# A nanobody on the helical face of a response regulator receiver

The nanobody covers one helix of a bacterial response regulator receiver protein, along with the edge of the following strand and part of a neighboring helix. This surface mixes exposed aliphatic side chains with glutamates. All structures here are computed, and the effects on binding, however reasonable they look, are predictions rather than measurements.

Target sequence: MSSEAGLYKILIMDDQELILESSSELLTILGYDVETSKNGEEAASLFENAYNEGEPFDLVILDLTVPGGMGGVKTLATMKKITSDFKAVVSSGYSNDPIMSDYKNYGFDGVLIKPFKLEVLQETLDKLFRD

Starting nanobody: EVQLVESGGGLVQPGGSLRLSCAASDYDVSKYSVGWYRQAPGKGREFVAAILKFFGDLYADSVKGRFTISRDNSKNTVYLQMNSLRAEDTAVYYCAALSYGEKFRRYWGQGTQVTVSS

The predicted pose of the binder on its target:
């Protein structure tokens, strides 16, 4: 009976199961409620359902590229058609990707480089939810 | 339903040691992550240590070298060995488990009081 709702609700989209599980582990340790998705289509569906049920996500962490599926940029655009009341972070394994340095022009509020470290996740999310 | 029961708290002198236990039900500590947190009066809960599925043992900087997390899978129990205790370690200590599946959330125990006082 000791479960309590997390500080914020986060959706992670990445095609790599290891990234989904390991990131969720770290974010849950930090006190967030986390849901996962394997591609942008699934992420957009989860996002819309949560919005319609009155339990919207506060943050989405979207992998830039999903082989054979909708990647992070298109996924964010789809989500923003539903609401703009959330934060968005783009993630990638490469710090040199042009989108990672130009993320605000694509509508993202921040960036994360995979694989995620606890300290980096904490610092990034604290900054986003502080303002 | 996940249930976590902490024990082993108490009053101890500075420099002393305690071992906290977290006995889990409906949560397999051999497969899933377990963490320890603490809450001092008037403060939020802060991370102390965890056994993580993918990252191994993690420790907050304030406890590194003094605290050791471990588990006994035969008893489905996680331990926090606390050595070289200091007054600032005084807190209620909570064990936490992650939800299984595609939804992740912390499940808390009831907590056990640790008081370090001279």
């Amino acid at each position: 009976m000791s479960s309590e709702a997390g500080l914020y609700k986060i959706l992670i989209m990445d095609d790599q199961e290891l990234i989904l599980e390991s990131s969720s582990e770290l974010l849950t340790i930090l006190g967030y409620d986390v849901e996962t998705s394997k591609n942008g289509e699934e992420a957009a569906s989860l996002f819309e359902n949560a919005y319609n049920e009155g339990e919207p996500f506060d943050l989405v962490i979207l992998d830039l590229t999903v082989p054979g599926g909708m990647g992070g940029v298109k996924t964010l655009a789809t989500m923003k058609k539903i609401t703009s009341d959330f934060k968005a972070v783009v993630s990638s394994g490469y710090s040199n990707d042009p989108i990672m340095s130009d993320y605000k022009n694509y509508g993202f509020d921040g960036v994360l480089i995979k694989p995620f470290k606890l300290e980096v996740l904490q610092e990034t999310l604290d900054k986003l939810f502080r303002d | 339903e996940v249930q976590l029961v902490e024990s082993g708290g108490g009053l101890v002198q500075p420099g002393g040691s305690l071992r906290l236990s977290c006995a889990a039900s409906d949560y397999d500590v051999s497969k899933y992550s377990v963490g320890w947190y603490r809450q001092a009066p008037g403060k939020g809960r802060e991370f102390v240590a965890a056994i993580l599925k993918f990252f191994g043992d993690l420790y907050a900087d304030s406890v590194k070298g003094r605290f050791t997390i471990s588990r006994d899978n035969s008893k489905n129990t996680v331990y926090l060995q606390m050595n070289s205790l200091r007054a600032e370690d005084t807190a209620v200590y909570y064990c936490a488990a992650l939800s299984y599946g595609e939804k992740f959330r912390r499940y808390w125990g009831q907590g056990t009081q640790v008081t370090v006082s001279s």

Numbering runs sequentially along each chain, not by an antibody scheme. Each round makes one change to the baseline, the best design so far.

## CDR1 and the far end of CDR2

Round 1 tries S33T in CDR1, where the binder's Ser33 hydrogen-bonds to and rests against the target's Glu25. The change is predicted to be tolerated. Threonine keeps the hydroxyl and both interactions, and its extra methyl seems to add nothing, so serine stays.

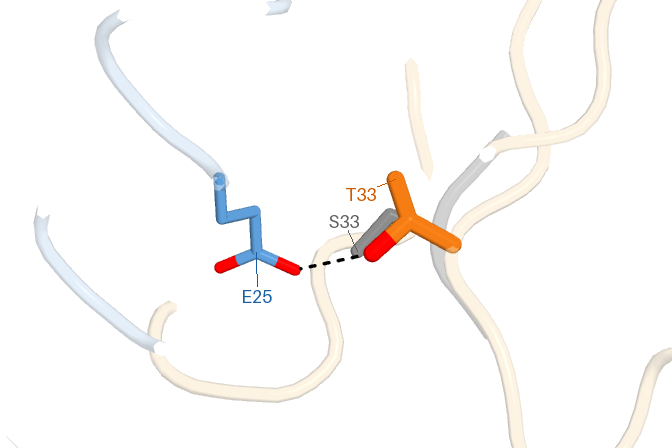
S33T beside Glu25, with the old side chain in gray, the new one in orange and target residues in blue. The close-ups each come from a single predicted structure, whose polar contacts are dashed; the text counts only contacts that most of the models share.

Round 2 brings L58F to CDR2, where Leu58 lies against the target's Leu118. Predicted binding is essentially unchanged. Phenylalanine covers the same leucine, while contacts appear elsewhere with the target's Met1 and Asp33, to no net benefit. The baseline stands.

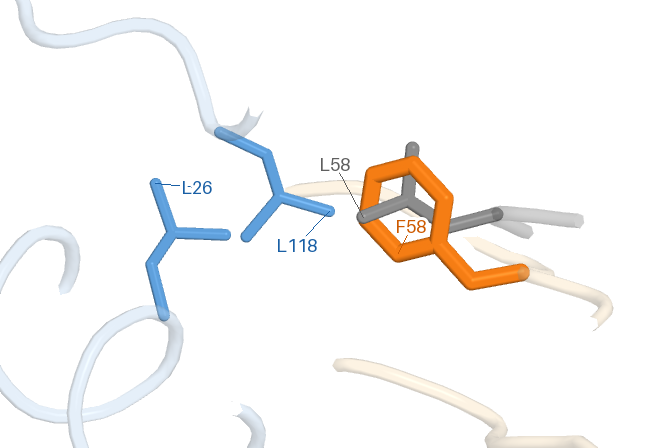
L58F with the target's Leu26 and Leu118.

In round 3, L58W replaces the same leucine facing the target's Leu118. This too is predicted to be tolerated. Tryptophan finds no additional partner, which suggests that the site accepts bulk without rewarding it. Leu58 remains.

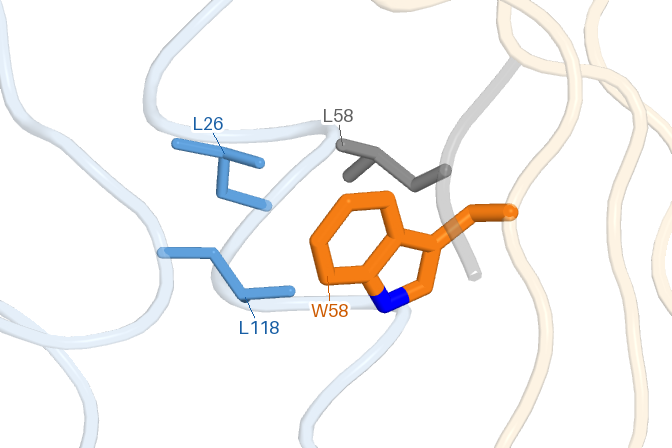
L58W with the target's Leu26 and Leu118.

## Around the end of the helix

Round 4 introduces R106L in CDR3. Arg106 leans on the target's Thr28 and Gly31, where the helix ends. The change is predicted to strengthen binding and joins the baseline. Leucine only grazes Thr28 and Ile29, but the binder's Ala50 now meets Ile29, Phe54 packs against Glu25, and Lys103 forms a salt bridge with Asp33. Arginine had no salt bridge here, so a smaller, uncharged residue may let its neighbors settle more closely.

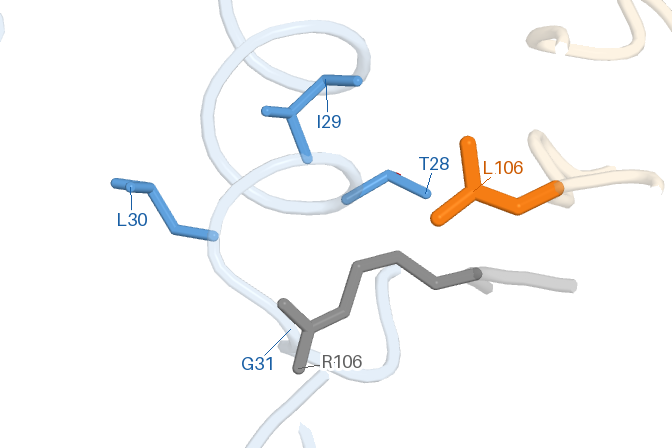
R106L with the target's Thr28, Ile29, Leu30 and Gly31.

Round 5 tests L52P in CDR2, where Leu52 touches the target's Glu25 and Ile29. Proline is predicted to be advantageous and is carried forward. It keeps both contacts, while the binder's Tyr100 takes over from Ser33 in hydrogen-bonding to and packing on Glu25. Lys64 also pairs with the target's Glu119. The compact ring may fit better against the helix or steady the loop.

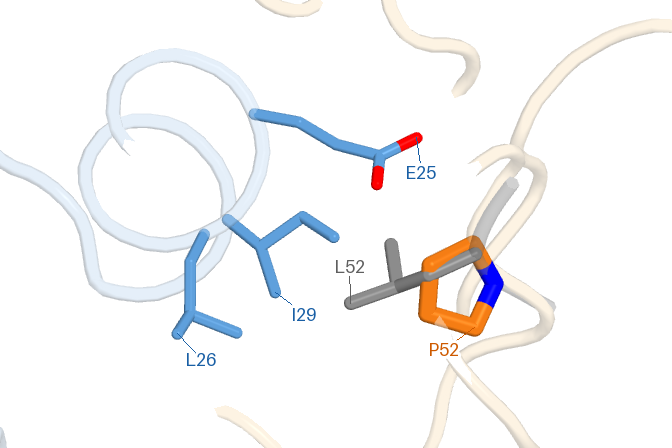
L52P with the target's Glu25, Leu26 and Ile29.

## The tip of CDR2

Round 6 makes the change F54Y. The binder's Phe54 spans the target's Leu18, Glu21, Ser22 and Glu25, with its backbone hydrogen-bonded to Glu25. The predicted effect is neutral. Tyrosine preserves all this and adds a hydrogen bond to Glu21, but the Lys64 salt bridge disappears. An exposed hydrogen bond competes with water and may be worth little. Phenylalanine stays.

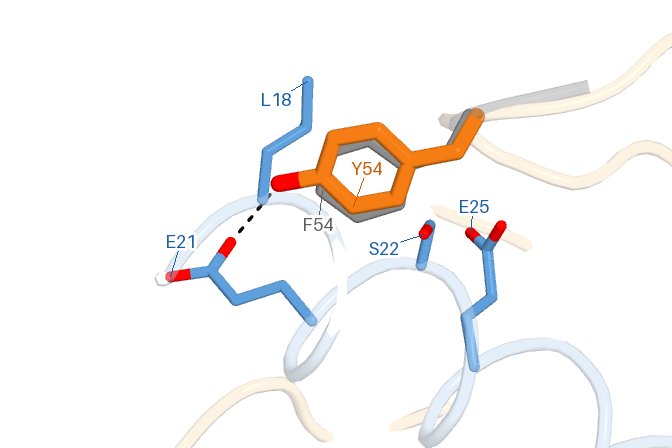
F54Y with the target's Leu18, Glu21, Ser22 and Glu25.

With F54L, round 7 removes the ring from that same stretch of helix. The change is predicted to be tolerated, and the baseline holds. Leucine no longer reaches the target's Leu18 but retains the other contacts, including the backbone hydrogen bond. An aromatic ring is apparently optional here.

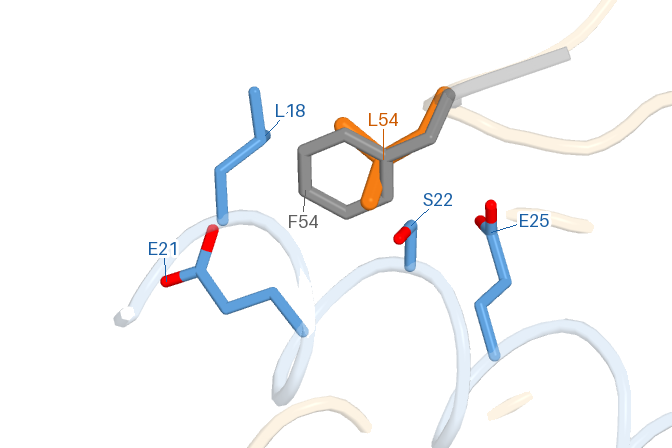
F54L with the target's Leu18, Glu21, Ser22 and Glu25.

## CDR3 and CDR1 over the helix

Round 8 examines L98I in CDR3, where Leu98 sits on the target's Glu25 and Thr28. The change is predicted to stabilize the complex and enters the baseline. Isoleucine contacts Thr28 and Ile29, and the nanobody shifts. The backbone of its Glu102 hydrogen-bonds with the target's Thr36, and Lys103 meets Glu35. Meanwhile Ala50 leaves Ile29, Pro52 leaves Glu25, and the Lys64 salt bridge is lost. Branching nearer the backbone plausibly suits the nonpolar patch and seats CDR3 better along the strand.

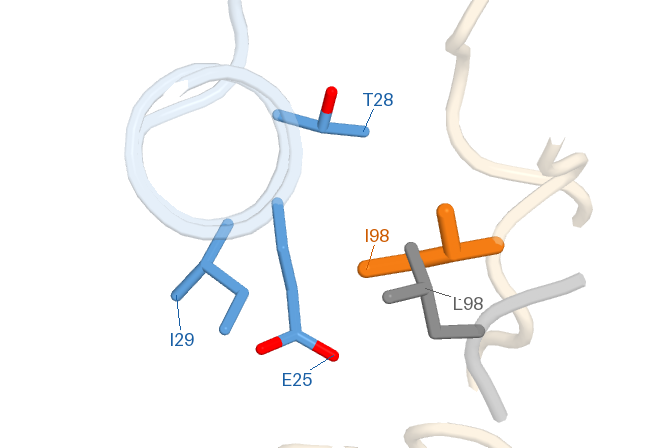
L98I with the target's Glu25, Thr28 and Ile29.

Round 9 substitutes L106F at a leucine that now rests on the target's Thr28. This is predicted to be severely damaging, so leucine is retained. The ring still touches Thr28, but the binder moves, pulling Ile98 off Thr28 and Tyr100 off Glu25. New contacts, including a hydrogen bond from Ser33 to Glu25, do not compensate. Considering arginine as well, this position probably has little room for large side chains.

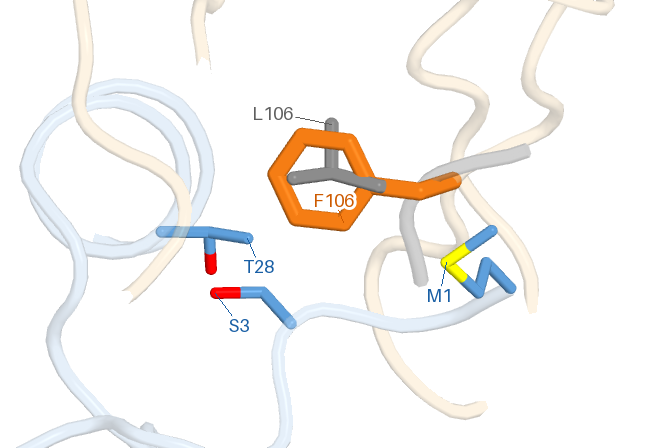
L106F with the target's Met1, Ser3 and Thr28, the old binder superposed on the new pose.

Round 10 returns to CDR1 with S33D. By now Ser33 only brushes the target's Glu25 and Ile29. Aspartate is predicted to weaken binding sharply and is not kept. Its carboxylate lies close to that of Glu25, while the binder's Tyr100 loses its packing there and Glu102 loses a hydrogen bond to Thr36. Charge repulsion is the likely cause, since the similarly sized but neutral threonine made little difference earlier.

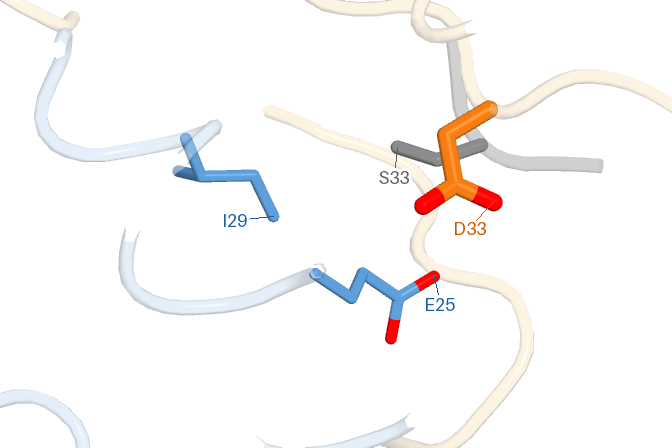
S33D with the target's Glu25 and Ile29.

## The flanks and center of the interface

Round 11 tries F55Q in CDR2, where Phe55 covers the target's Ser22 and Leu26. The change is expected neither to help nor to hurt. Glutamine gives up Ser22 but still reaches Leu26, perhaps through its methylene groups. The baseline keeps phenylalanine.

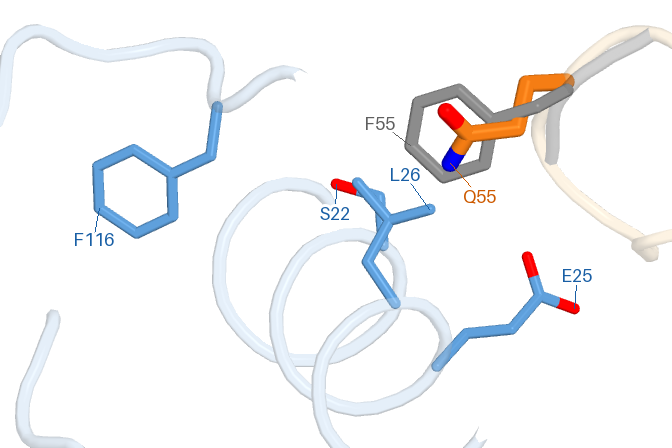
F55Q with the target's Ser22, Glu25, Leu26 and Phe116.

Round 12 applies Y107A to a CDR3 tyrosine with no persistent target contact. The change is predicted to diminish binding, and tyrosine stays. Alanine makes no lasting contact either, and the binder's Pro52 regains Glu25, so the contacts do not explain the result. The ring may support the conformation of CDR3.

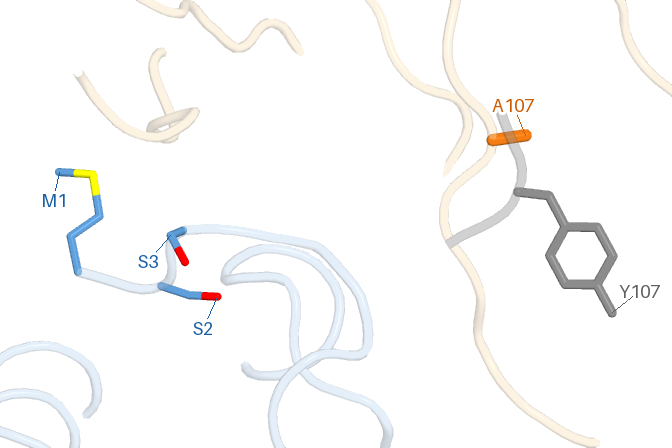
Y107A with the target's Met1, Ser2 and Ser3.

In round 13, P52R replaces the proline resting on the target's Ile29. It is predicted to destabilize the complex greatly, so proline is retained. Arginine still touches Ile29 but forms no salt bridge with nearby Glu25. The nanobody shifts, and its Phe55 comes away from Leu26. A long, charged chain is probably hard to accommodate where compact proline is favored even over leucine.

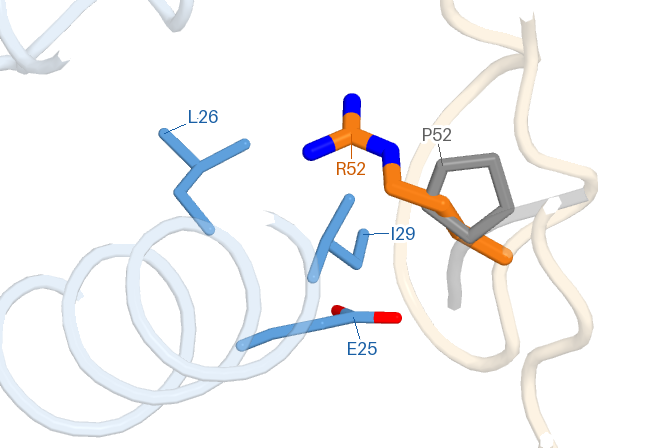
P52R with the target's Glu25, Leu26 and Ile29.

Round 14 takes up F55Y, again at the ring over the target's Ser22 and Leu26. The change is predicted to be tolerated and leaves the baseline as it is. Tyrosine maintains both contacts and adds a hydrogen bond to the Ser22 backbone, with no evident gain. Reaching Leu26, which every residue tried here does, may be sufficient.

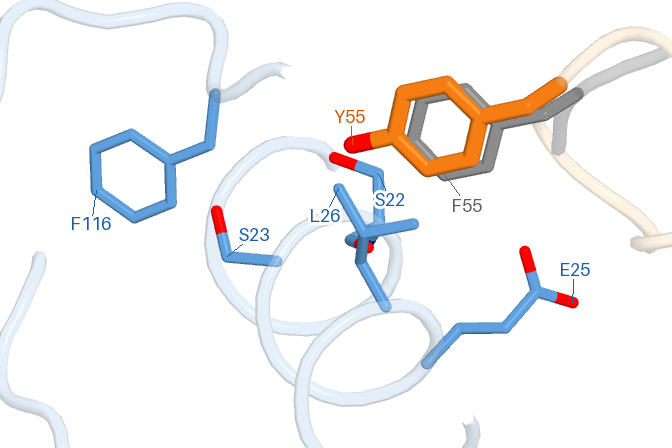
F55Y with the target's Ser22, Ser23, Glu25, Leu26 and Phe116.

Round 15 puts I98N into CDR3, where Ile98 packs against the target's Thr28 and Ile29. The change is expected to hurt and is set aside. Asparagine keeps Thr28 but loses Ile29, and the binder's Phe104 also slips off Thr28. A polar amide is probably a poor match for this methyl-rich patch.

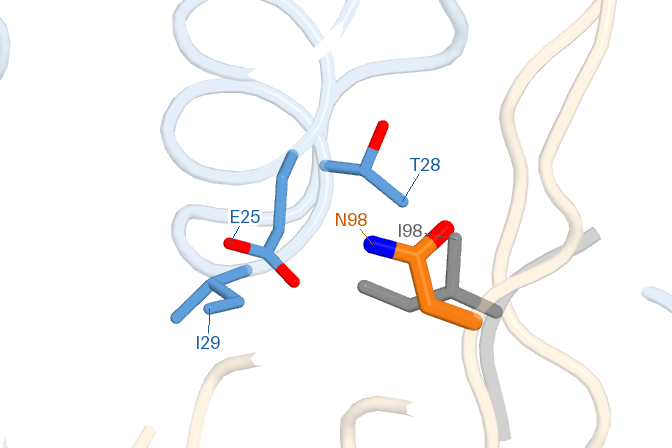
I98N with the target's Glu25, Thr28 and Ile29.

## What this surface asks of a binder

The best design combines R106L, L52P and L98I. It is predicted to bind far better than the starting nanobody, with a confidently modelled interface.

Final nanobody: EVQLVESGGGLVQPGGSLRLSCAASDYDVSKYSVGWYRQAPGKGREFVAAIPKFFGDLYADSVKGRFTISRDNSKNTVYLQMNSLRAEDTAVYYCAAISYGEKFRLYWGQGTQVTVSS

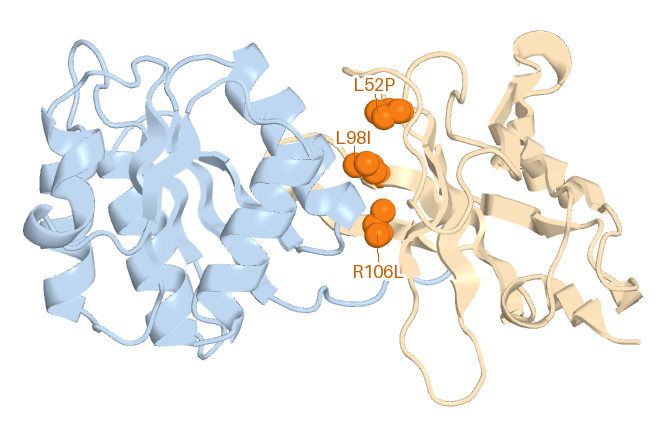
The final complex, with the target in pale blue, the binder in pale orange and the changed side chains as orange spheres.

The predictions favor compact, nonpolar side chains around the target's Thr28 and Ile29: proline at binder position 52, isoleucine at 98 and leucine at 106. Framework Phe47 also covers Ile29, and Tyr37 hydrogen-bonds to its backbone. The target's Glu25 takes hydrogen bonds from Tyr100 and the backbones of Lys53 and Phe54. CDR3 follows the strand edge, with Phe104 and Glu102 making backbone hydrogen bonds to the target's Val34 and Thr36. These supporting contacts are modelled, but of those residues only Phe54 was varied.

Binder positions 54, 55 and 58 accept several alternatives, with no predicted reward for the extra bulk or hydroxyls tried. The predictions favor a small, neutral residue at 33 and keeping Tyr107. They argue against an acid beside the target's Glu25, long or bulky residues at 52 and 106, and a polar side chain at 98.